# Notebook: a minibinder against the flagellar protein FlbD

## The starting design and how it sits

The target is the flagellar protein FlbD from Myxococcia, possibly only one domain of it. The binder is a 93-residue minibinder built from three helices and two strands. Every structure here is a computed model, and each mutation's effect is read from how a structure predictor rates the interface, not from an experiment.

Target sequence: MIWVTRLDGERVLLNDDQVLFVEATHDTLLVLSSGDRLRILESPEELVDRVAQWRQRIMGLSLLHELEPDPIGPGE

Starting binder sequence: GPDGRLSPAELVAALVRVAPRLRAALRRDIRRYRNRPGYRRTVAALRRFLRRLETHPPEDYPRIFGPARKDFFIVVLPDGGIRIFAPPPDPND

A model of the two together, with the target as the first chain:
């Protein structure tokens, strides 16, 4: 369970297990297993970091990192 | 209350739209990491997810996407690109 912030500033406690995927458009759109869609202020990277920190606290798992690195210059 | 809740059919359709590029990204990352020390568990999780996408009808995708994200996290970009986030390499793996 992690805190996220809706576009209007409302804090919502999110069960990260319910998130099927995230769309990174103008904002961060969560698509949940219930079919609910939740728009949040946190970036996808901020969300991933909070999920990783939560899982580290309860499971002893390490932080998450992107498998495909962001290219700074020509793609790898 | 939830905003813009997708019906079950709409949720399946959204996952079907994501699936082809997701499968391509999974195959690329499996190939990239399969021989790298520390990634054995991550690669196994990617392979399990890919196999489920390949062997189940789209109606099962909501269940398939859910369990898989305990091992990694999926972000869809505006251009349809896929980013996959996973635990860092485990030196004991």
């Amino acid at each position: 369970m992690i805190w996220v912030t809706r576009l209007d500033g409302e804090r919502v406690l999110l069960n990260d297990d319910q998130v099927l995927f995230v769309e990174a458009t103008h904002d961060t759109l969560l698509v949940l297993s219930s079919g609910d869609r939740l728009r949040i202020l946190e970036s996808p990277e901020e969300l991933v970091d909070r999920v990783a920190q939560w899982r580290q606290r309860i499971m002893g798992l390490s932080l998450l990192h992107e498998l495909e690195p962001d290219p700074i210059g020509p793609g790898e | 209350g939830p905003d813009g809740r997708l019906s079950p059919a709409e949720l399946v359709a959204a996952l079907v739209r994501v699936a082809p590029r997701l499968r391509a990204a999974l195959r690329r990352d499996i190939r990239r990491y399969r021989n790298r020390p520390g990634y054995r568990r991550t690669v196994a999780a990617l392979r399990r997810f890919l196999r489920r996408l390949e062997t189940h009808p789209p109606e099962d995708y909501p269940r398939i996407f859910g369990p898989a994200r305990k091992d990694f996290f999926i972000v869809v970009l505006p251009d349809g690109g896929i980013r996959i986030f996973a635990p860092p390499p485990d030196p004991n793996d």

In the starting model, the binder's first strand runs beside a target strand. Binder Ile74 and Val76 share backbone hydrogen bonds with the target's Val22 and Ala24, while binder Phe73 rests on the target's Val19, Val48 and Val51. Binder helix 1 lays Leu11, Leu15 and Val18 over the target's Leu20 and Phe21. At the N-terminal loop, binder Arg5 forms a salt bridge with the target's Asp36, and binder Leu6 bonds backbone to backbone with the target's Gly35. On helix 3, binder Arg69 reaches the target around Asp17 to Leu20.

Each round starts from the parent sequence, the best design so far. A mutation is carried forward only if the prediction improves.

## Round 1: Leu46Ala

The complex formed by the target and the binder bearing Leu46Ala is likely no different from the parent sequence's. Leu46, on binder helix 2, has no lasting contact with the target, and neither does Ala46. Trimming a greasy side chain that isn't engaged plausibly costs little. Leu46 stays.

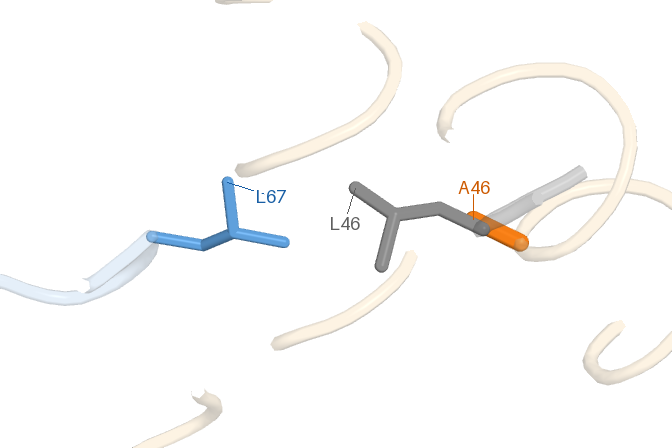
Close-up of Leu46Ala, with the old side chain in gray, the new one in orange and the target's Leu67 in blue. Only one of the repeated predictions is pictured each time, with dashes for its possible hydrogen bonds; only those that persist from model to model count as bonds in the text.

## Round 2: Asp29His

Change: Asp29His. Predicted effect on the binder's hold on the target: neither tighter nor looser. Asp29 sits on binder helix 1 without a steady partner. His29 does find one, resting against the target's Leu67, but the added contact brings no predicted gain. Perhaps a partly polar ring gets little from a purely greasy neighbor. Asp29 stays.

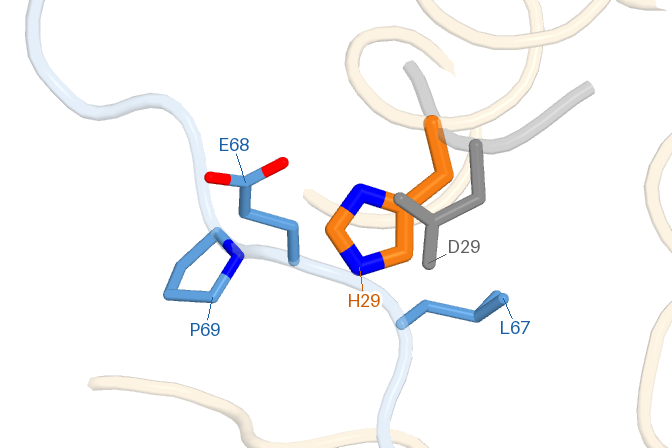
Close-up of Asp29His near the target's Leu67, Glu68 and Pro69.

## Round 3: Asp71Phe

According to the prediction, Asp71Phe makes the binder better at holding the target. Asp71 lies on binder helix 3 and touches nothing on the target; Phe71 comes only marginally near the target's Leu64. Elsewhere, binder Val76 now also meets the target's Glu23. These small changes don't really explain the gain, so its cause stays open. Phe71 joins the parent sequence.

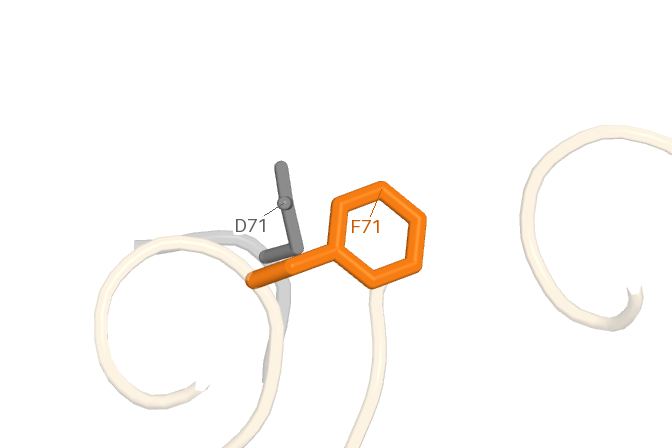
Close-up of Asp71Phe, where no target residue is close enough to be drawn.

## Round 4: Arg5His + Phe85Tyr

The complex formed by the target and the binder bearing Arg5His + Phe85Tyr is likely tighter than with the parent sequence. In the N-terminal loop, Arg5 forms a salt bridge with the target's Asp36 and packs on Gly35 beside it. His5 gives up the salt bridge but keeps a hydrogen bond to Asp36 and the contact with Gly35. On binder strand 2, Tyr85 holds the same target neighbors as Phe85: Val48, His65 and Glu66. Both replacements plausibly suit their surroundings because they keep most of the old contacts, but the pair can't show which one helps. Both are carried forward.

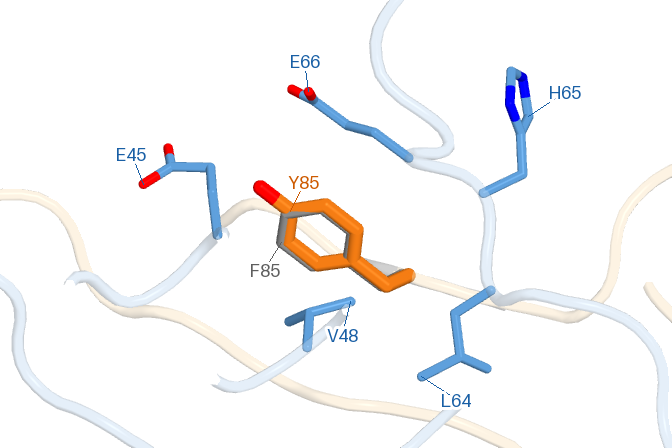
Close-up of Phe85Tyr among the target's Glu45, Val48, Leu64, His65 and Glu66.

## Round 5: Lys70Gln + Val75Leu

Change: Lys70Gln + Val75Leu. Predicted effect on the binder's hold on the target: far looser. Lys70, on binder helix 3, uses its backbone to bond with the target's Arg55; Gln70 only grazes that residue. On binder strand 1, Leu75 keeps Val75's contact with the target's Pro44 and adds Val22. Nearby, binder Phe73 loses the target's Val19, and binder Arg83 loses its salt bridge with Glu45. The weakened contact at position 70 may contribute, but the two mutations aren't separated. The parent sequence keeps Lys70 and Val75.

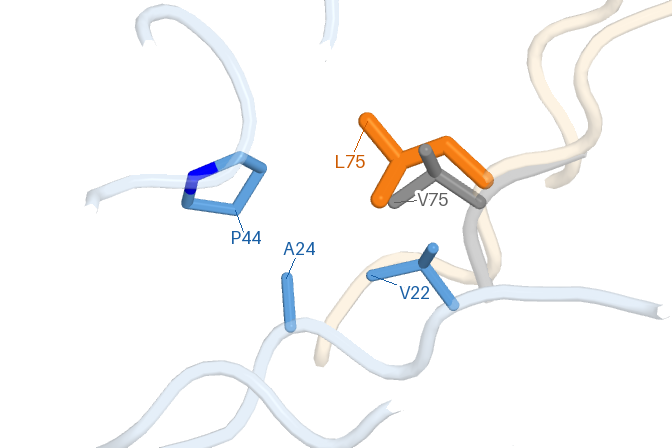
Close-up of Val75Leu beside the target's Val22, Ala24 and Pro44.

## Round 6: Pro88Ala

According to the prediction, Pro88Ala makes the binder no better or worse at holding the target. Pro88, in the binder's C-terminal loop, packs against the target's Ser62 and Leu63. Ala88 is smaller and makes only light contact there and with His65. The original packing probably contributes little. Pro88 stays.

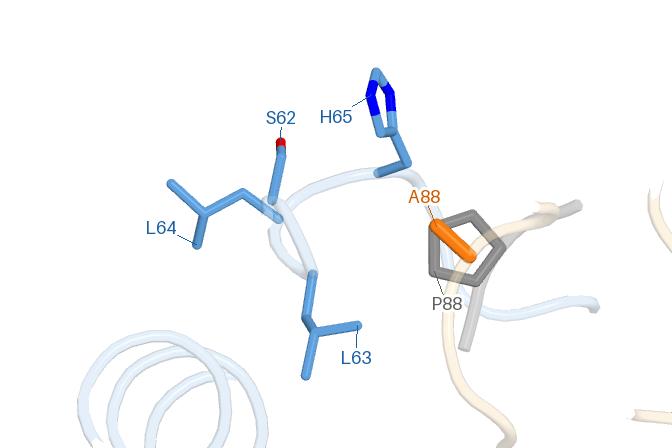
Close-up of Pro88Ala near the target's Ser62, Leu63, Leu64 and His65.

## Round 7: Asp3Trp

The complex formed by the target and the binder bearing Asp3Trp is likely much looser than with the parent sequence. Asp3, in the binder's N-terminal loop, forms a salt bridge with the target's Arg6, packs on Leu38 and Arg39, and hydrogen-bonds through its side chain to Arg39's backbone. Trp3 keeps none of this. The likely reason is charge: a neutral tryptophan can't replace a small acid beside arginines. Asp3 stays.

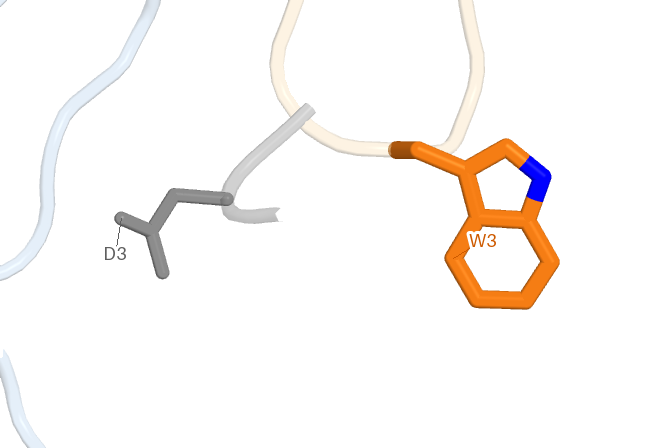
Close-up of Asp3Trp, with the old binder laid onto the new pose and no target residue close enough to be drawn.

## Round 8: Leu11Met

Change: Leu11Met. Predicted effect on the binder's hold on the target: looser. Leu11, on binder helix 1, packs on the target's Leu20. Met11 keeps that contact and reaches Val31 as well, but binder Leu15 drops its own contact with Leu20. Both side chains are greasy, so polarity isn't the issue; methionine's longer, more flexible shape may fit less neatly. Leu11 stays.

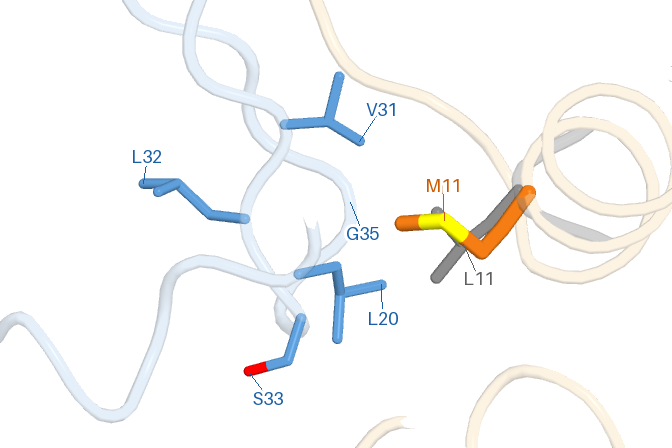
Close-up of Leu11Met near the target's Leu20, Val31, Leu32, Ser33 and Gly35.

## Round 9: Asp29Phe

According to the prediction, Asp29Phe makes the binder far worse at holding the target. Asp29 grazes the target's Leu67, whereas Phe29 packs on Leu67, Glu68 and Pro69. Neighboring binder arginines gain polar contacts too. The contacts therefore don't explain the loss, and they warn against judging a mutation by how much it touches. Asp29 stays.

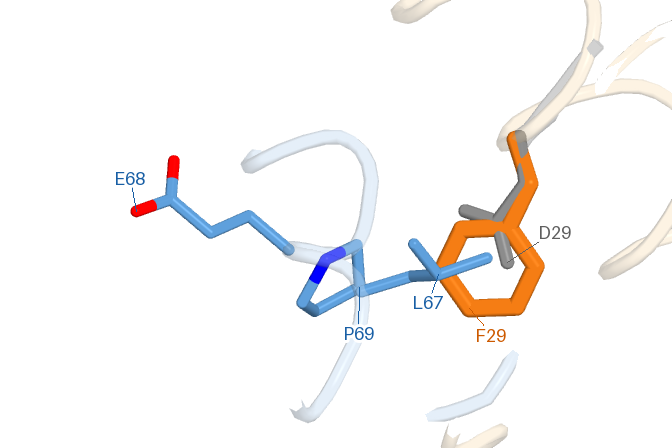
Close-up of Asp29Phe against the target's Leu67, Glu68 and Pro69.

## Round 10: Ile84Thr

The complex formed by the target and the binder bearing Ile84Thr is likely no different from the parent sequence's. On binder strand 2, Ile84 shares a backbone-to-backbone hydrogen bond with the target's Leu67 and packs against it. Thr84 does both as well. Preserving these contacts plausibly makes the more polar side chain tolerable. Ile84 stays.

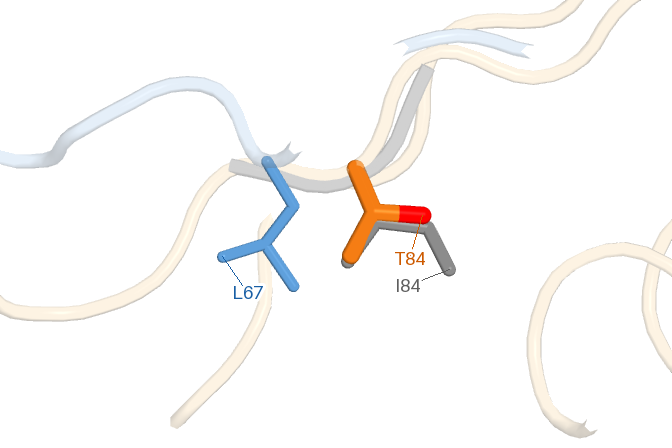
Close-up of Ile84Thr beside the target's Leu67.

## Round 11: Ala86Tyr

Change: Ala86Tyr. Predicted effect on the binder's hold on the target: neither tighter nor looser. Ala86 follows binder strand 2, bonding backbone to backbone with the target's His65 and packing on Leu67. Tyr86 loses the bond and only skims Leu67. Binder Ile84 also loses its backbone bond with Leu67. Since the prediction hardly moves, this edge of the interface may carry little weight. Ala86 stays.

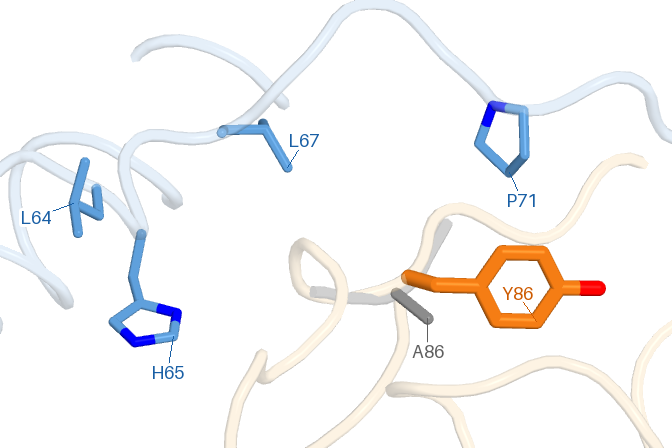
Close-up of Ala86Tyr near the target's Leu64, His65, Leu67 and Pro71.

## Round 12: Pro2Asp + Asp29Tyr

According to the prediction, Pro2Asp + Asp29Tyr makes the binder far worse at holding the target. Pro2, in the binder's N-terminal loop, packs on the target's Arg6; Asp2 makes no lasting contact, despite a charge that could suit arginine. Tyr29 packs on the target's Leu67, which Asp29 only grazes. Losing the contact with Arg6 may hurt, but the pair leaves each share unknown. Pro2 and Asp29 stay.

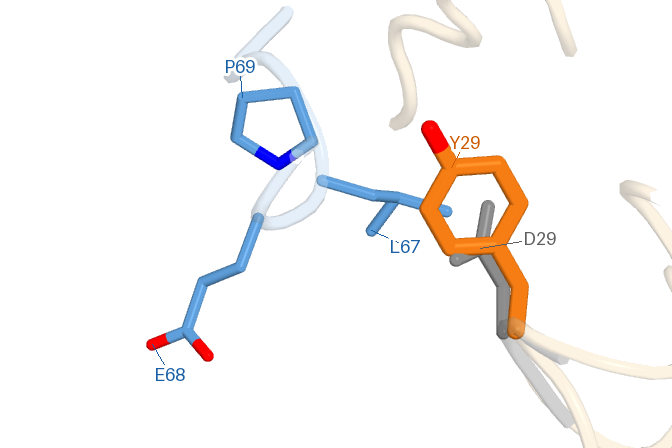
Close-up of Asp29Tyr near the target's Leu67, Glu68 and Pro69.

## Round 13: Arg69Ala

The complex formed by the target and the binder bearing Arg69Ala is likely tighter than with the parent sequence. On binder helix 3, Arg69 packs along the target's Asp17, Gln18, Val19 and Leu20, and its side chain hydrogen-bonds to Asp17's backbone. Ala69 gives up all of that, keeping only its own backbone bond to the target's Arg55. Binder Lys70 now packs on Asp17. Perhaps a long charged side chain is costly to hold against a partly greasy patch. Ala69 joins the parent sequence.

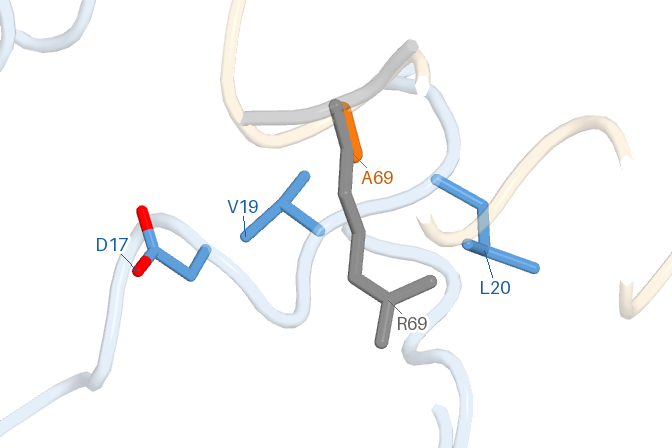
Close-up of Arg69Ala, with the old binder laid onto the new pose, near the target's Asp17, Val19 and Leu20.

## Round 14: Lys70Arg

Change: Lys70Arg. Predicted effect on the binder's hold on the target: looser. Lys70 packs on the target's Asp17 and bonds through its backbone to Arg55. Arg70 keeps the backbone bond but loses Asp17. Both side chains are positive, so the bulkier shape of arginine is a likelier cause than charge. Binder Arg28 gains a salt bridge with the target's Glu68, without rescuing the prediction. Lys70 stays.

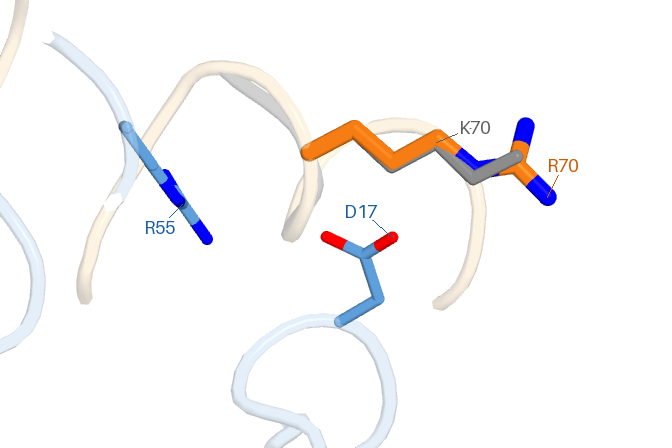
Close-up of Lys70Arg, with the old binder laid onto the new pose, near the target's Asp17 and Arg55.

## Round 15: Phe73Leu + Arg83Lys

According to the prediction, Phe73Leu + Arg83Lys makes the binder worse at holding the target. On binder strand 1, Phe73 packs on the target's Val19, Val22, Leu47, Val48 and Val51; Leu73 keeps only Val48. On binder strand 2, Arg83 grazes the target's Glu45, while Lys83 forms a salt bridge with Glu66. The smaller leucine probably fills the greasy pocket less well, though the mutations aren't tested apart. Phe73 and Arg83 stay.

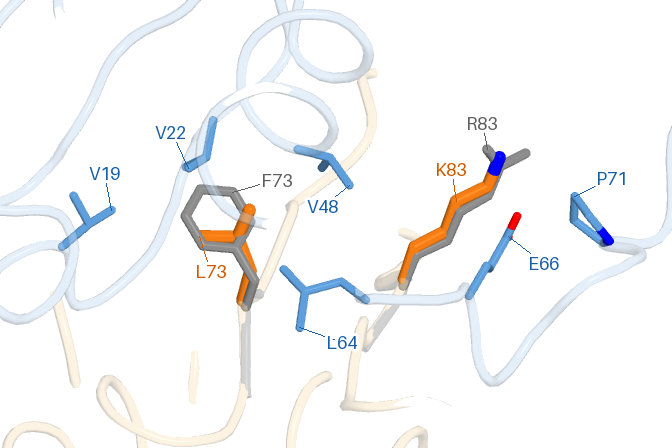
Close-up of Phe73Leu + Arg83Lys, with the old binder laid onto the new pose, near the target's Val19, Val22, Val48, Leu64, Glu66 and Pro71.

## Round 16: Leu15Ala + Gly66Asn

The complex formed by the target and the binder bearing Leu15Ala + Gly66Asn is likely looser than with the parent sequence. Leu15, on binder helix 1, packs on the target's Leu20 and Phe21, and Ala15 reaches neither. On helix 3, Asn66 gains contact with Leu20, which Gly66 only grazes. Losing greasy surface at position 15 is a plausible cause, but the pair doesn't isolate it. Leu15 and Gly66 stay.

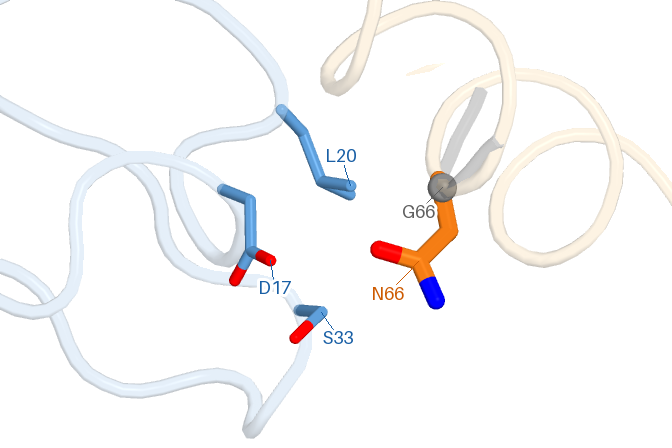
Close-up of Gly66Asn, with the old binder laid onto the new pose, near the target's Asp17, Leu20 and Ser33.

## The final design

The best design is the parent sequence from Round 13, carrying Arg5His + Phe85Tyr + Arg69Ala + Asp71Phe. It is predicted to hold the target far better than the starting design, in a confidently modelled pose. Actual binding remains unknown.

Final binder sequence: GPDGHLSPAELVAALVRVAPRLRAALRRDIRRYRNRPGYRRTVAALRRFLRRLETHPPEDYPRIFGPAAKFFFIVVLPDGGIRIYAPPPDPND

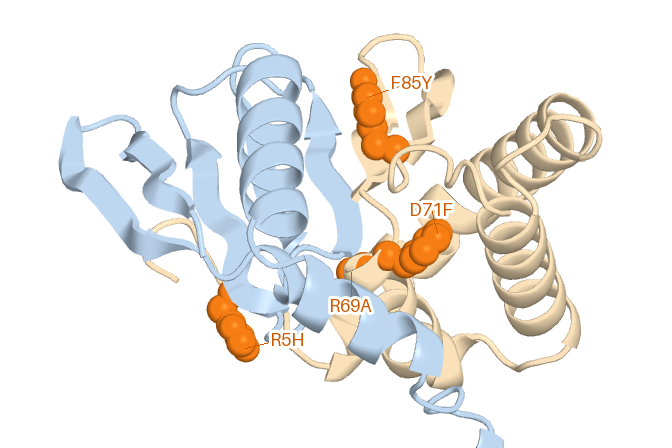
The whole final complex, with the target in pale blue, the binder in pale orange and the side chains that differ from the start as orange spheres.

## What this target wants from a binder

The predictions favor a greasy center. Binder Leu11 and Leu15 cover the target's Leu20, and Phe73 fills the pocket lined by Val19, Val22, Leu47, Val48 and Val51. Leucine is preferred over methionine at 11; the cases for leucine at 15 and phenylalanine at 73 rest on paired mutations. Beside them, backbone bonds from binder Ile74 and Val76 to the target's Val22 and Ala24 are part of the final model, though no round tests them directly.

At the N-terminal loop, the predictions favor a small acid at position 3, facing the target's Arg6 and Arg39. His5 is favored together with Tyr85, with the credit unshared. On helix 3, they favor a small residue at 69, lysine at 70 near the target's Asp17, and phenylalanine at 71 for reasons the contacts leave unclear.

Avoid tryptophan at 3, arginine at 70 and phenylalanine at 29, even though Phe29 adds contacts. Positions 46, 84, 86 and 88 tolerate the single changes tried, so they look like poor places to seek large gains. Above all, the predictions favor side chains that suit their surroundings over those that merely touch more of the target.